Q: The target is a bacterial DUF5615 domain-containing protein: MRLKVDENLPEEVAELLRQAGHDASTVLEQGLGGRADPDIARVCATEGRALLTLDVDFANVRRYSPSDYQGLIVMRLARQDKPHVLGVVRRLIALLEREPVERRLWIVEEERVRVRE

The starting binder is a nanobody, numbered sequentially along its chain: EVQLLESGGGEVQPGGSLRLSCAASGFTFSLYSMSWYRQAPGKQREWVSTIFTSGSTRYAESVKGRFTISRDNAKNTLYLQMSSLRAEDTAVYYCAKSRDEILGDYYWASYEPYWGQGTLVTVKP

A model of the two together, with the target as the first chain:
Amino acid sequence: MRLKVDENLPEEVAELLRQAGHDASTVLEQGLGGRADPDIARVCATEGRALLTLDVDFANVRRYSPSDYQGLIVMRLARQDKPHVLGVVRRLIALLEREPVERRLWIVEEERVRVRE
Amino acid sequence: EVQLLESGGGEVQPGGSLRLSCAASGFTFSLYSMSWYRQAPGKQREWVSTIFTSGSTRYAESVKGRFTISRDNAKNTLYLQMSSLRAEDTAVYYCAKSRDEILGDYYWASYEPYWGQGTLVTVKP
């Protein structure tokens, strides 16, 4: 599937997604670093890409209605160091491949993925 | 008991076509997303395609435009139509059934799809 990886995630995240057969692009590769959250969301919607991010503001369904996007995947983790984040992303990839994400909010935690519409 | 039985594999020339089938039983087929995976010798199993209960589909970039996933809920059967086959498509192909979500959540400790036995596809060099 097609994804946008936010600048707050390790660059290796996009590589893991590509190795798993996904079309991943990064905010930084597109020269969008430092852009405000609504700008990043708008780019994702325009490009038809799900957003993968550490920024929990995207989990606010009043500000970012899941119905407007091809997927909002917000990692809400107790730790944000690279090895920890990559470990969770490897588990997320299996779920992402088999479960619908379009017009859904996925809140990714260490123990589970919570799904909202 | 969930049972998934793949068939339709075989040898084919480059550029050729095959249609894989997966006969499913032991669950209400129409209520679950269904997927194809493949595993080449010495490689990790990789995702190929998923069809959701809505009928929408998702494909790995390596097969997009060449493979078509479909399902027949009346026959409890999942299909993969493969065309323009290449040597890199040589693998054992597995049918996979998604697991149920619990209260809108997927728990990592218990998440594992149900797998079929696999069917071998060989694209000659």
């Amino acid at each position: 599937m097609r994804l946008k990886v936010d600048e707050n995630l390790p660059e290796e995240v996009a590589e893991l997604l590509r190795q798993a057969g996904h079309d991943a692009s990064t905010v930084l590769e597109q020269g969008l670093g430092g852009r405000a959250d609504p700008d990043i969301a708008r780019v994702c919607a325009t490009e038809g890409r799900a957003l993968l991010t550490l920024d929990v503001d995207f989990a606010n369904v009043r500000r970012y209605s899941p119905s407007d996007y091809q997927g909002l995947i917000v990692m809400r983790l107790a730790r944000q160091d690279k090895p920890h984040v990559l470990g969770v992303v490897r588990r997320l990839i299996a779920l992402l491949e088999r479960e619908p994400v379009e017009r859904r909010l996925w809140i990714v935690e260490e123990e589970r993925v919570r799904v909202r519409e | 008991e969930v049972q998934l039985l793949e068939s339709g594999g075989g040898e084919v020339q480059p550029g050729g076509s095959l249609r894989l089938s997966c006969a499913a039983s032991g669950f209400t087929f129409s209520l679950y997303s269904m997927s194809w995976y493949r595993q080449a010798p010495g490689k990790q199993r990789e995702w190929v395609s998923t069809i959701f209960t809505s009928g929408s589909t998702r494909y790995a970039e390596s097969v997009k435009g060449r493979f078509t996933i479909s399902r027949d809920n009346a026959k409890n059967t999942l299909y993969l139509q493969m065309s323009s086959l290449r040597a890199e498509d040589t693998a054992v192909y597995y049918c996979a059934k998604s697991r149920d979500e619990i209260l809108g959540d997927y728990y990592w400790a218990s998440y594992e799809p149900y797998w079929g036995q696999g069917t071998l596809v060989t694209v000659k060099p």

All structures and binding outcomes here are computed predictions, not assay results.

The binder's S98, in CDR3, only grazes target E99. What does S98F do to binding?

A: It is predicted to impair it, and no reliable pose emerges. A bulky ring may not fit where serine sits.

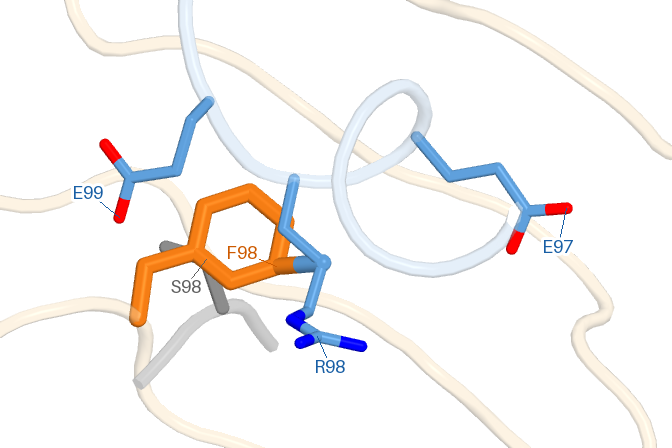
S98F near target E97, R98 and E99, with the old side chain gray, the new one orange and target residues blue. Only one of the repeated predictions is pictured each time, with dashes for its possible hydrogen bonds; some don't hold up in repeat predictions, and the text doesn't count them.

Q: Is S98Y, at that same lightly touching position, predicted to bind more strongly?

A: No, more weakly, again without a settled pose. Both aromatics lose, which suggests limited room.

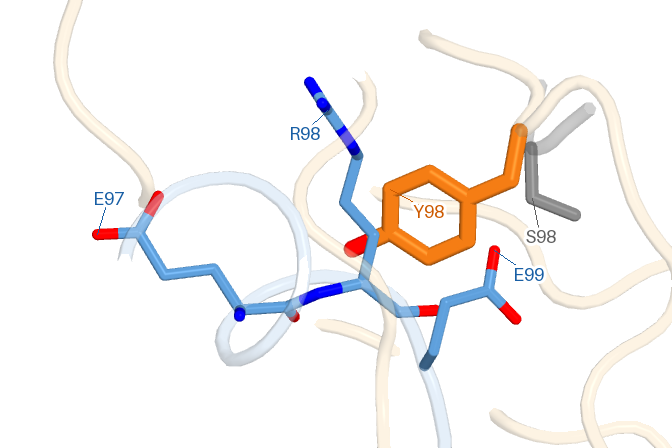
S98Y laid onto the baseline pose, near target E97, R98 and E99.

Q: I102 in CDR3 has no lasting target contact. Would I102L bind any differently from the baseline?

A: Essentially no differently, by prediction, so the swap is dropped. Leucine finds no steady partner either, which may explain the tie, although binder R58 gains a hydrogen bond to target H22 and binder D100 reaches target E99 and P100.

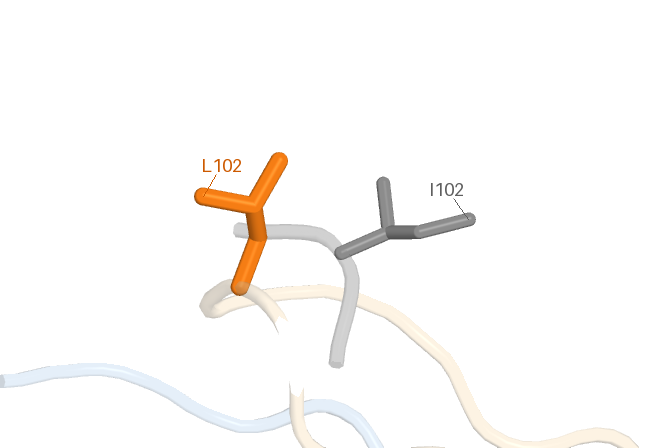
I102L, with the old binder laid onto the new pose and no target residue close enough to draw.

Q: Binder T50, in CDR2, hydrogen-bonds to the target's E97 backbone. In CDR3, D105 forms salt bridges with target R112 and R116, and Y111 rests against target L95 and R98. How do T50N, D105G and Y111N together alter recognition?

A: Predicted recognition worsens, and the binder cannot be placed with confidence. Losing a charge pair and aromatic packing could both matter, but the swaps cannot be separated.

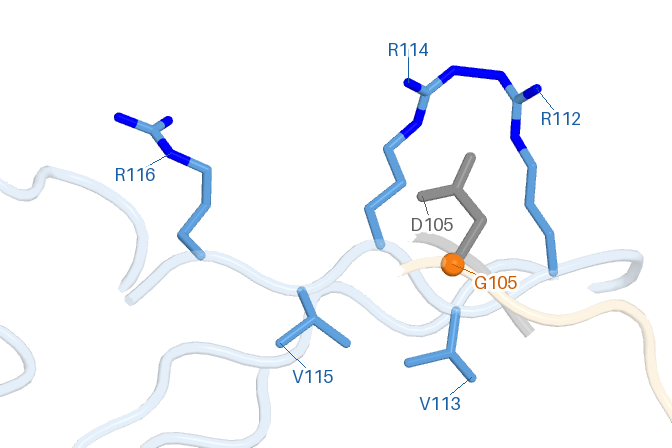
D105G beside target R112 through R116.

Q: In CDR3, G104 and Y106 pair backbone to backbone with target V115 and V113. The tyrosine also lies against target L95 and V115 and hydrogen-bonds to E99. Does G104Y with Y106W make the binder less sticky?

A: Yes, less sticky in the prediction, with no dependable pose. Larger side chains may hinder the loop's close approach to the target strand.

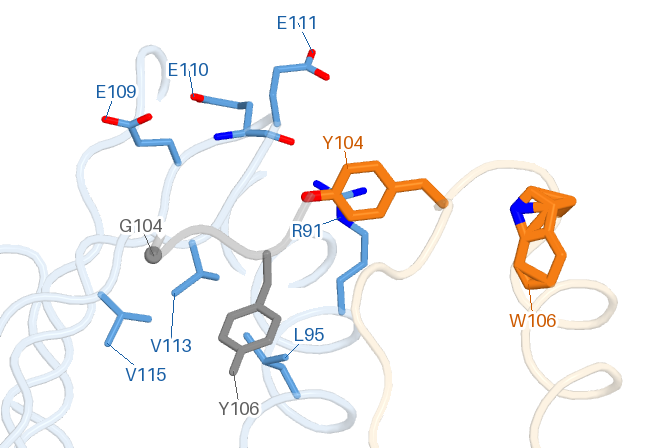
G104Y and Y106W laid onto the baseline pose, with target residues including L95, V113 and V115.

Q: Binder R99 in CDR3 brushes target E99, while G104 pairs with target V115. Does R99Y with G104A reduce affinity?

A: Yes, computed affinity falls, and the pose is uncertain. Perhaps the loop needs glycine's backbone freedom, though R99Y could equally be responsible.

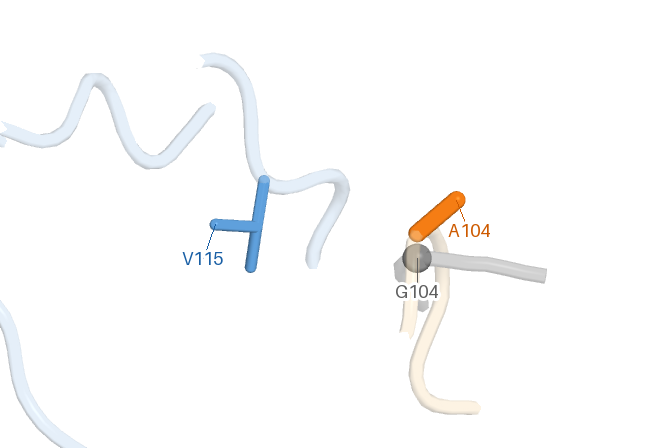
G104A beside target V115.

Q: W108 in CDR3 nestles between the target's helix (R91, L92, L95) and its E111 to V113 stretch. Binder Y106 and Y111 also touch that L95. What do Y106L, W108F and Y111L together do to binding?

A: They are expected to impair it, and no clear pose forms. Shrinking three aromatics at once may leave this hydrophobic patch poorly covered, and phenylalanine lacks tryptophan's hydrogen-bonding ring NH.

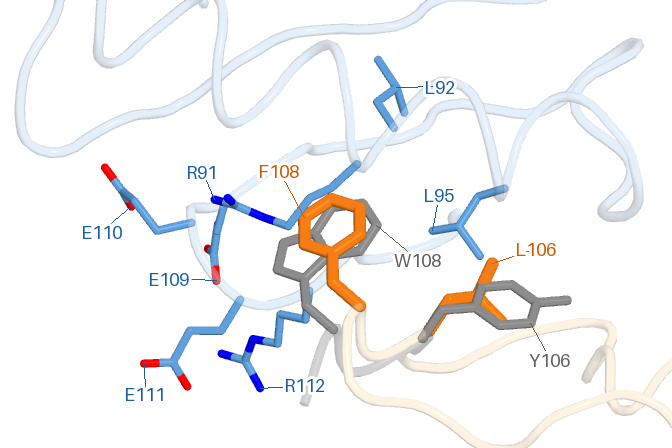
W108F and Y106L with target R91, L92, L95 and E109 through R112.

Q: Back to binder T50 and its bond to the target's E97 backbone: is T50D alone predicted to bind more strongly?

A: No, more weakly, with no trustworthy pose. Aspartate cannot donate a hydrogen bond as threonine does, and its charge may be unwelcome near that glutamate.

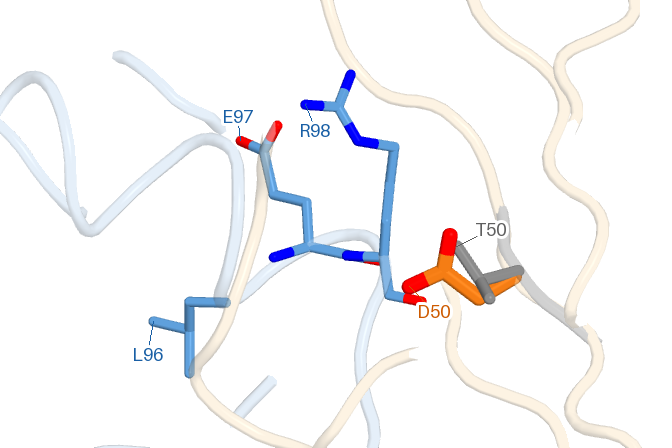
T50D laid onto the baseline pose, near target L96, E97 and R98.

Q: S35 in CDR1 skims target R98, and R58 in CDR2 touches target M1 and bonds to the L96 backbone. Would S35T and R58W, plus Y106R at the strand-pairing tyrosine, change binding?

A: Yes, modelled binding is weaker, and the pose unresolved. Possibly arginine suits the hydrophobic surface at target L95 and V115 poorly, or binder R58's hydrogen bond is missed.

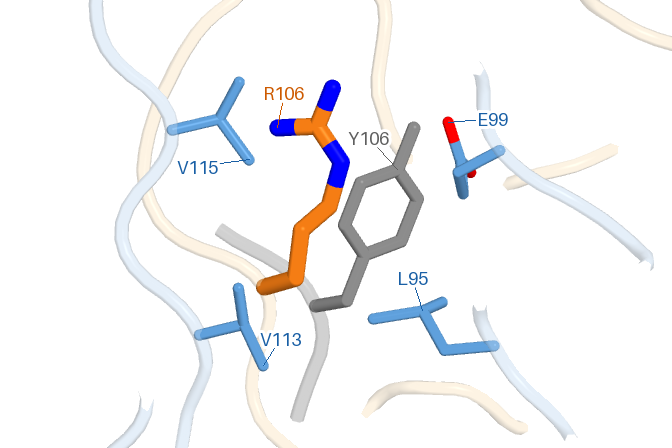
Y106R with target L95, E99, V113 and V115.

Q: Binder D105, Y106 and W108 supply salt bridges, strand pairing and packing against the helix. How do D105I, Y106L and W108Y alter recognition?

A: It is predicted to worsen, with no convincing pose. Removing the charge while shrinking two aromatics probably loosens CDR3's hold. The starting design remains the baseline.

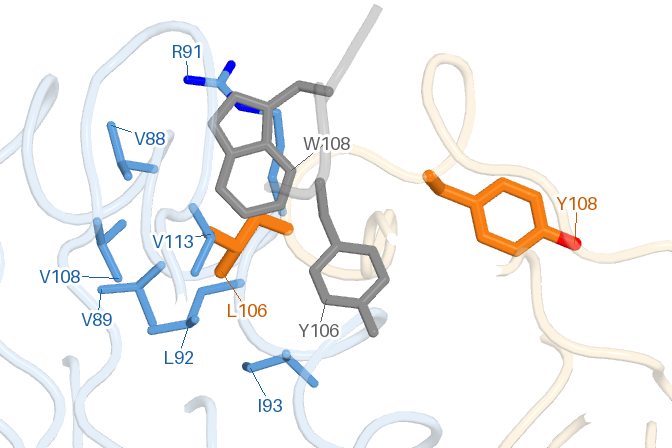
Y106L and W108Y laid onto the baseline pose, with target residues including R91, L92 and V113.

Q: In CDR3, S98 grazes target E99, D100 has no steady partner, and Y107 leans on and hydrogen-bonds to target R112. Is a candidate with S98N, D100I and Y107E less sticky?

A: No, it is predicted to be stickier and becomes the baseline. Binder N98 packs against and hydrogen-bonds to target R98 and E99, so a compact amide may suit a site where rings did not. Binder I100 just reaches target E99, and E107 makes a backbone bond with target V115. Some contacts go, including binder D105's salt bridge to target R112. This candidate alone cannot assign credit among the three.

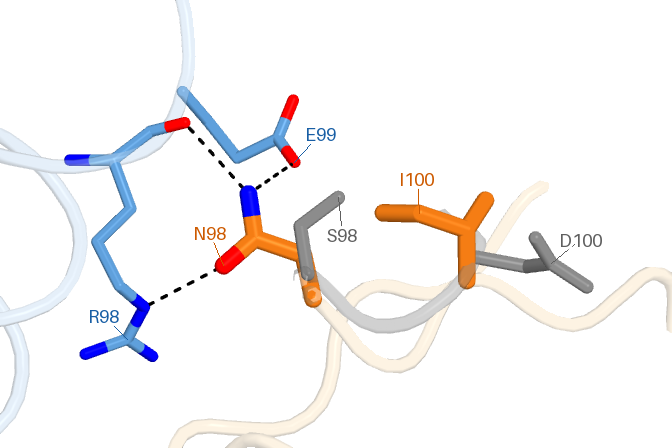
S98N and D100I near target R98 and E99, with the old binder laid onto the new pose.

Q: In this baseline, F52 in CDR2 covers target R98, E99 and P100, while binder Y111 sits among target R91, L92, L95 and V113. Does F52Y with Y111L reduce affinity?

A: No, predicted affinity rises greatly, and both swaps enter the baseline. Y52 keeps the packing and adds hydrogen bonds to the target's L96 and E97 backbones. L111 lies against target L95 and V113, a plausible hydrophobic match. Binder R99 and I100 gain backbone bonds to target E99, while framework Y37 loses target R98. Either swap could be driving the gain.

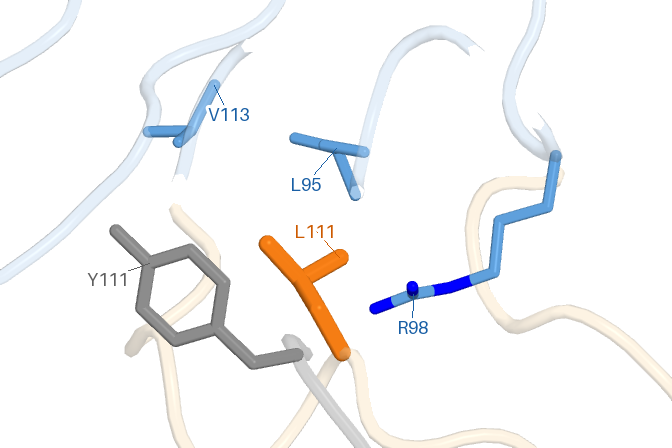
Y111L near target L95, R98 and V113, with the old binder laid onto the new pose.

Q: Binder S35 still skims target R98, Y52 covers target R98 to P100, and D105 now bridges to target R114 and R116. What do S35T, Y52K and D105E do to binding?

A: They impair it severely in the prediction. T35 changes little. K52 gains a salt bridge to target E102, but of the ring's contacts keeps only P100. E105 holds target R114 and loses R116. The lost packing and bridge probably outweigh the new charge pair.

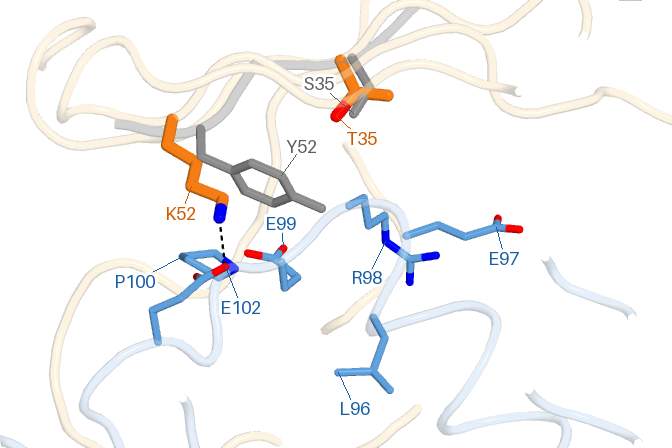
Y52K and S35T with target L96 through P100 and E102.

Q: Binder G104 bonds through its backbone to target V115 and R116, next to D105's two salt bridges. Is G104K with D105I predicted to bind more strongly?

A: No, far more weakly. K104 keeps only the V115 bond, and I105 touches target R112 and R114 without salt bridges. Adding positive charge while removing negative charge likely suits this arginine-rich strand badly.

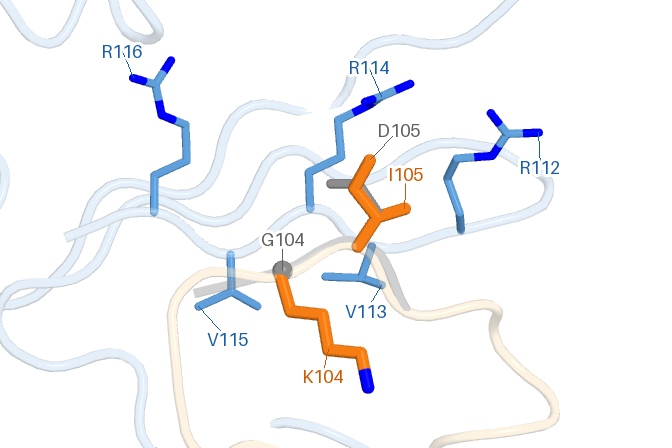
D105I and G104K beside target R112 through R116.

Q: Binder E107 now makes only glancing contact with target E111 and R112. Would reverting it, E107Y, change binding?

A: Yes, computed binding is far weaker, with no reliable pose, so E107 stays. Its sparse contacts do not explain so large an effect, though attraction to the nearby target arginines is a possibility.

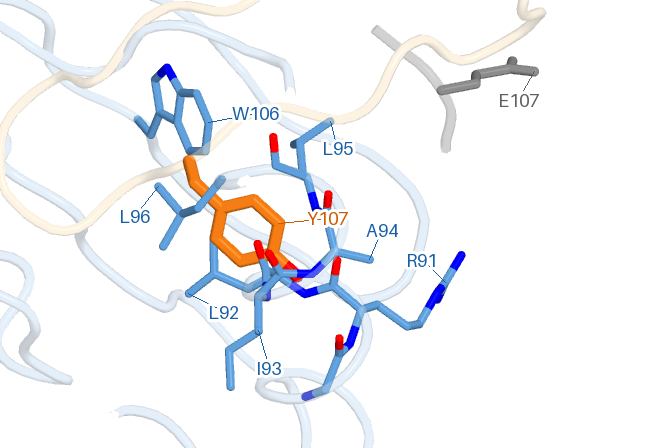
E107Y laid onto the baseline pose, with target R90 through L96 and W106.

Q: Binder Y52 covers target R98 to P100 and bonds to the L96 and E97 backbones. How does Y52F alter recognition?

A: Predicted recognition improves, making this the baseline. F52 keeps the packing without those hydrogen bonds, which perhaps never repaid the cost of stripping water from the hydroxyl. The reversion also singles out Y111L as the source of the earlier large gain. Tyrosine at binder position 111 had moved into W108's original pocket, so leucine may help by leaving it to the tryptophan.

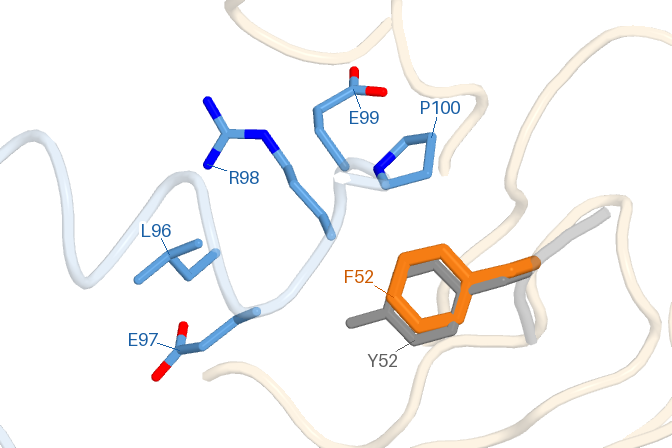
Y52F beside target L96 through P100.

Q: Which design is best overall?

A: The one carrying S98N, D100I, Y107E and Y111L, with a confidently modelled interface and far better predicted binding than the start: EVQLLESGGGEVQPGGSLRLSCAASGFTFSLYSMSWYRQAPGKQREWVSTIFTSGSTRYAESVKGRFTISRDNAKNTLYLQMSSLRAEDTAVYYCAKNRIEILGDYEWASLEPYWGQGTLVTVKP

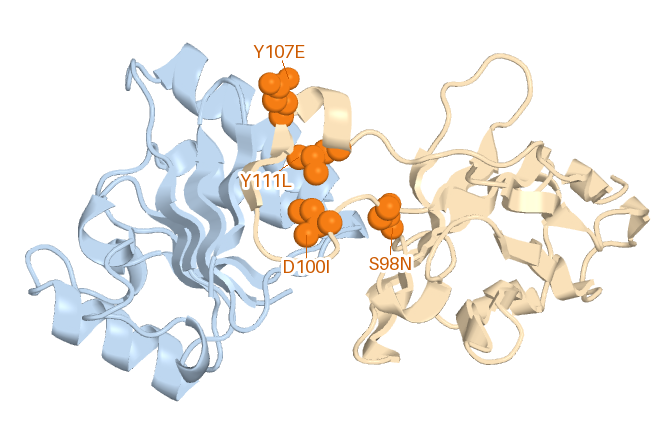
The final complex, target pale blue and binder pale orange, with side chains that differ from the start as orange spheres.

Q: What does this target want from a binder?

A: The predictions favor a CDR3 that pairs with the target's R112 to R116 strand through G104 and Y106, with D105 meeting its arginines and glutamate at 107. They favor W108 between helix and strand, and leucine at 111 against target L95 and V113. Around target L96 to P100, they favor a plain aromatic ring at binder position 52, hydrogen bonds from T50, R58 and N98, and packing from I100.

They disfavor aromatics at binder position 98, aspartate at 50 and tyrosine at 107. Replacing G104, D105, Y106 or W108 also looks risky, although those swaps only ever appear in combinations.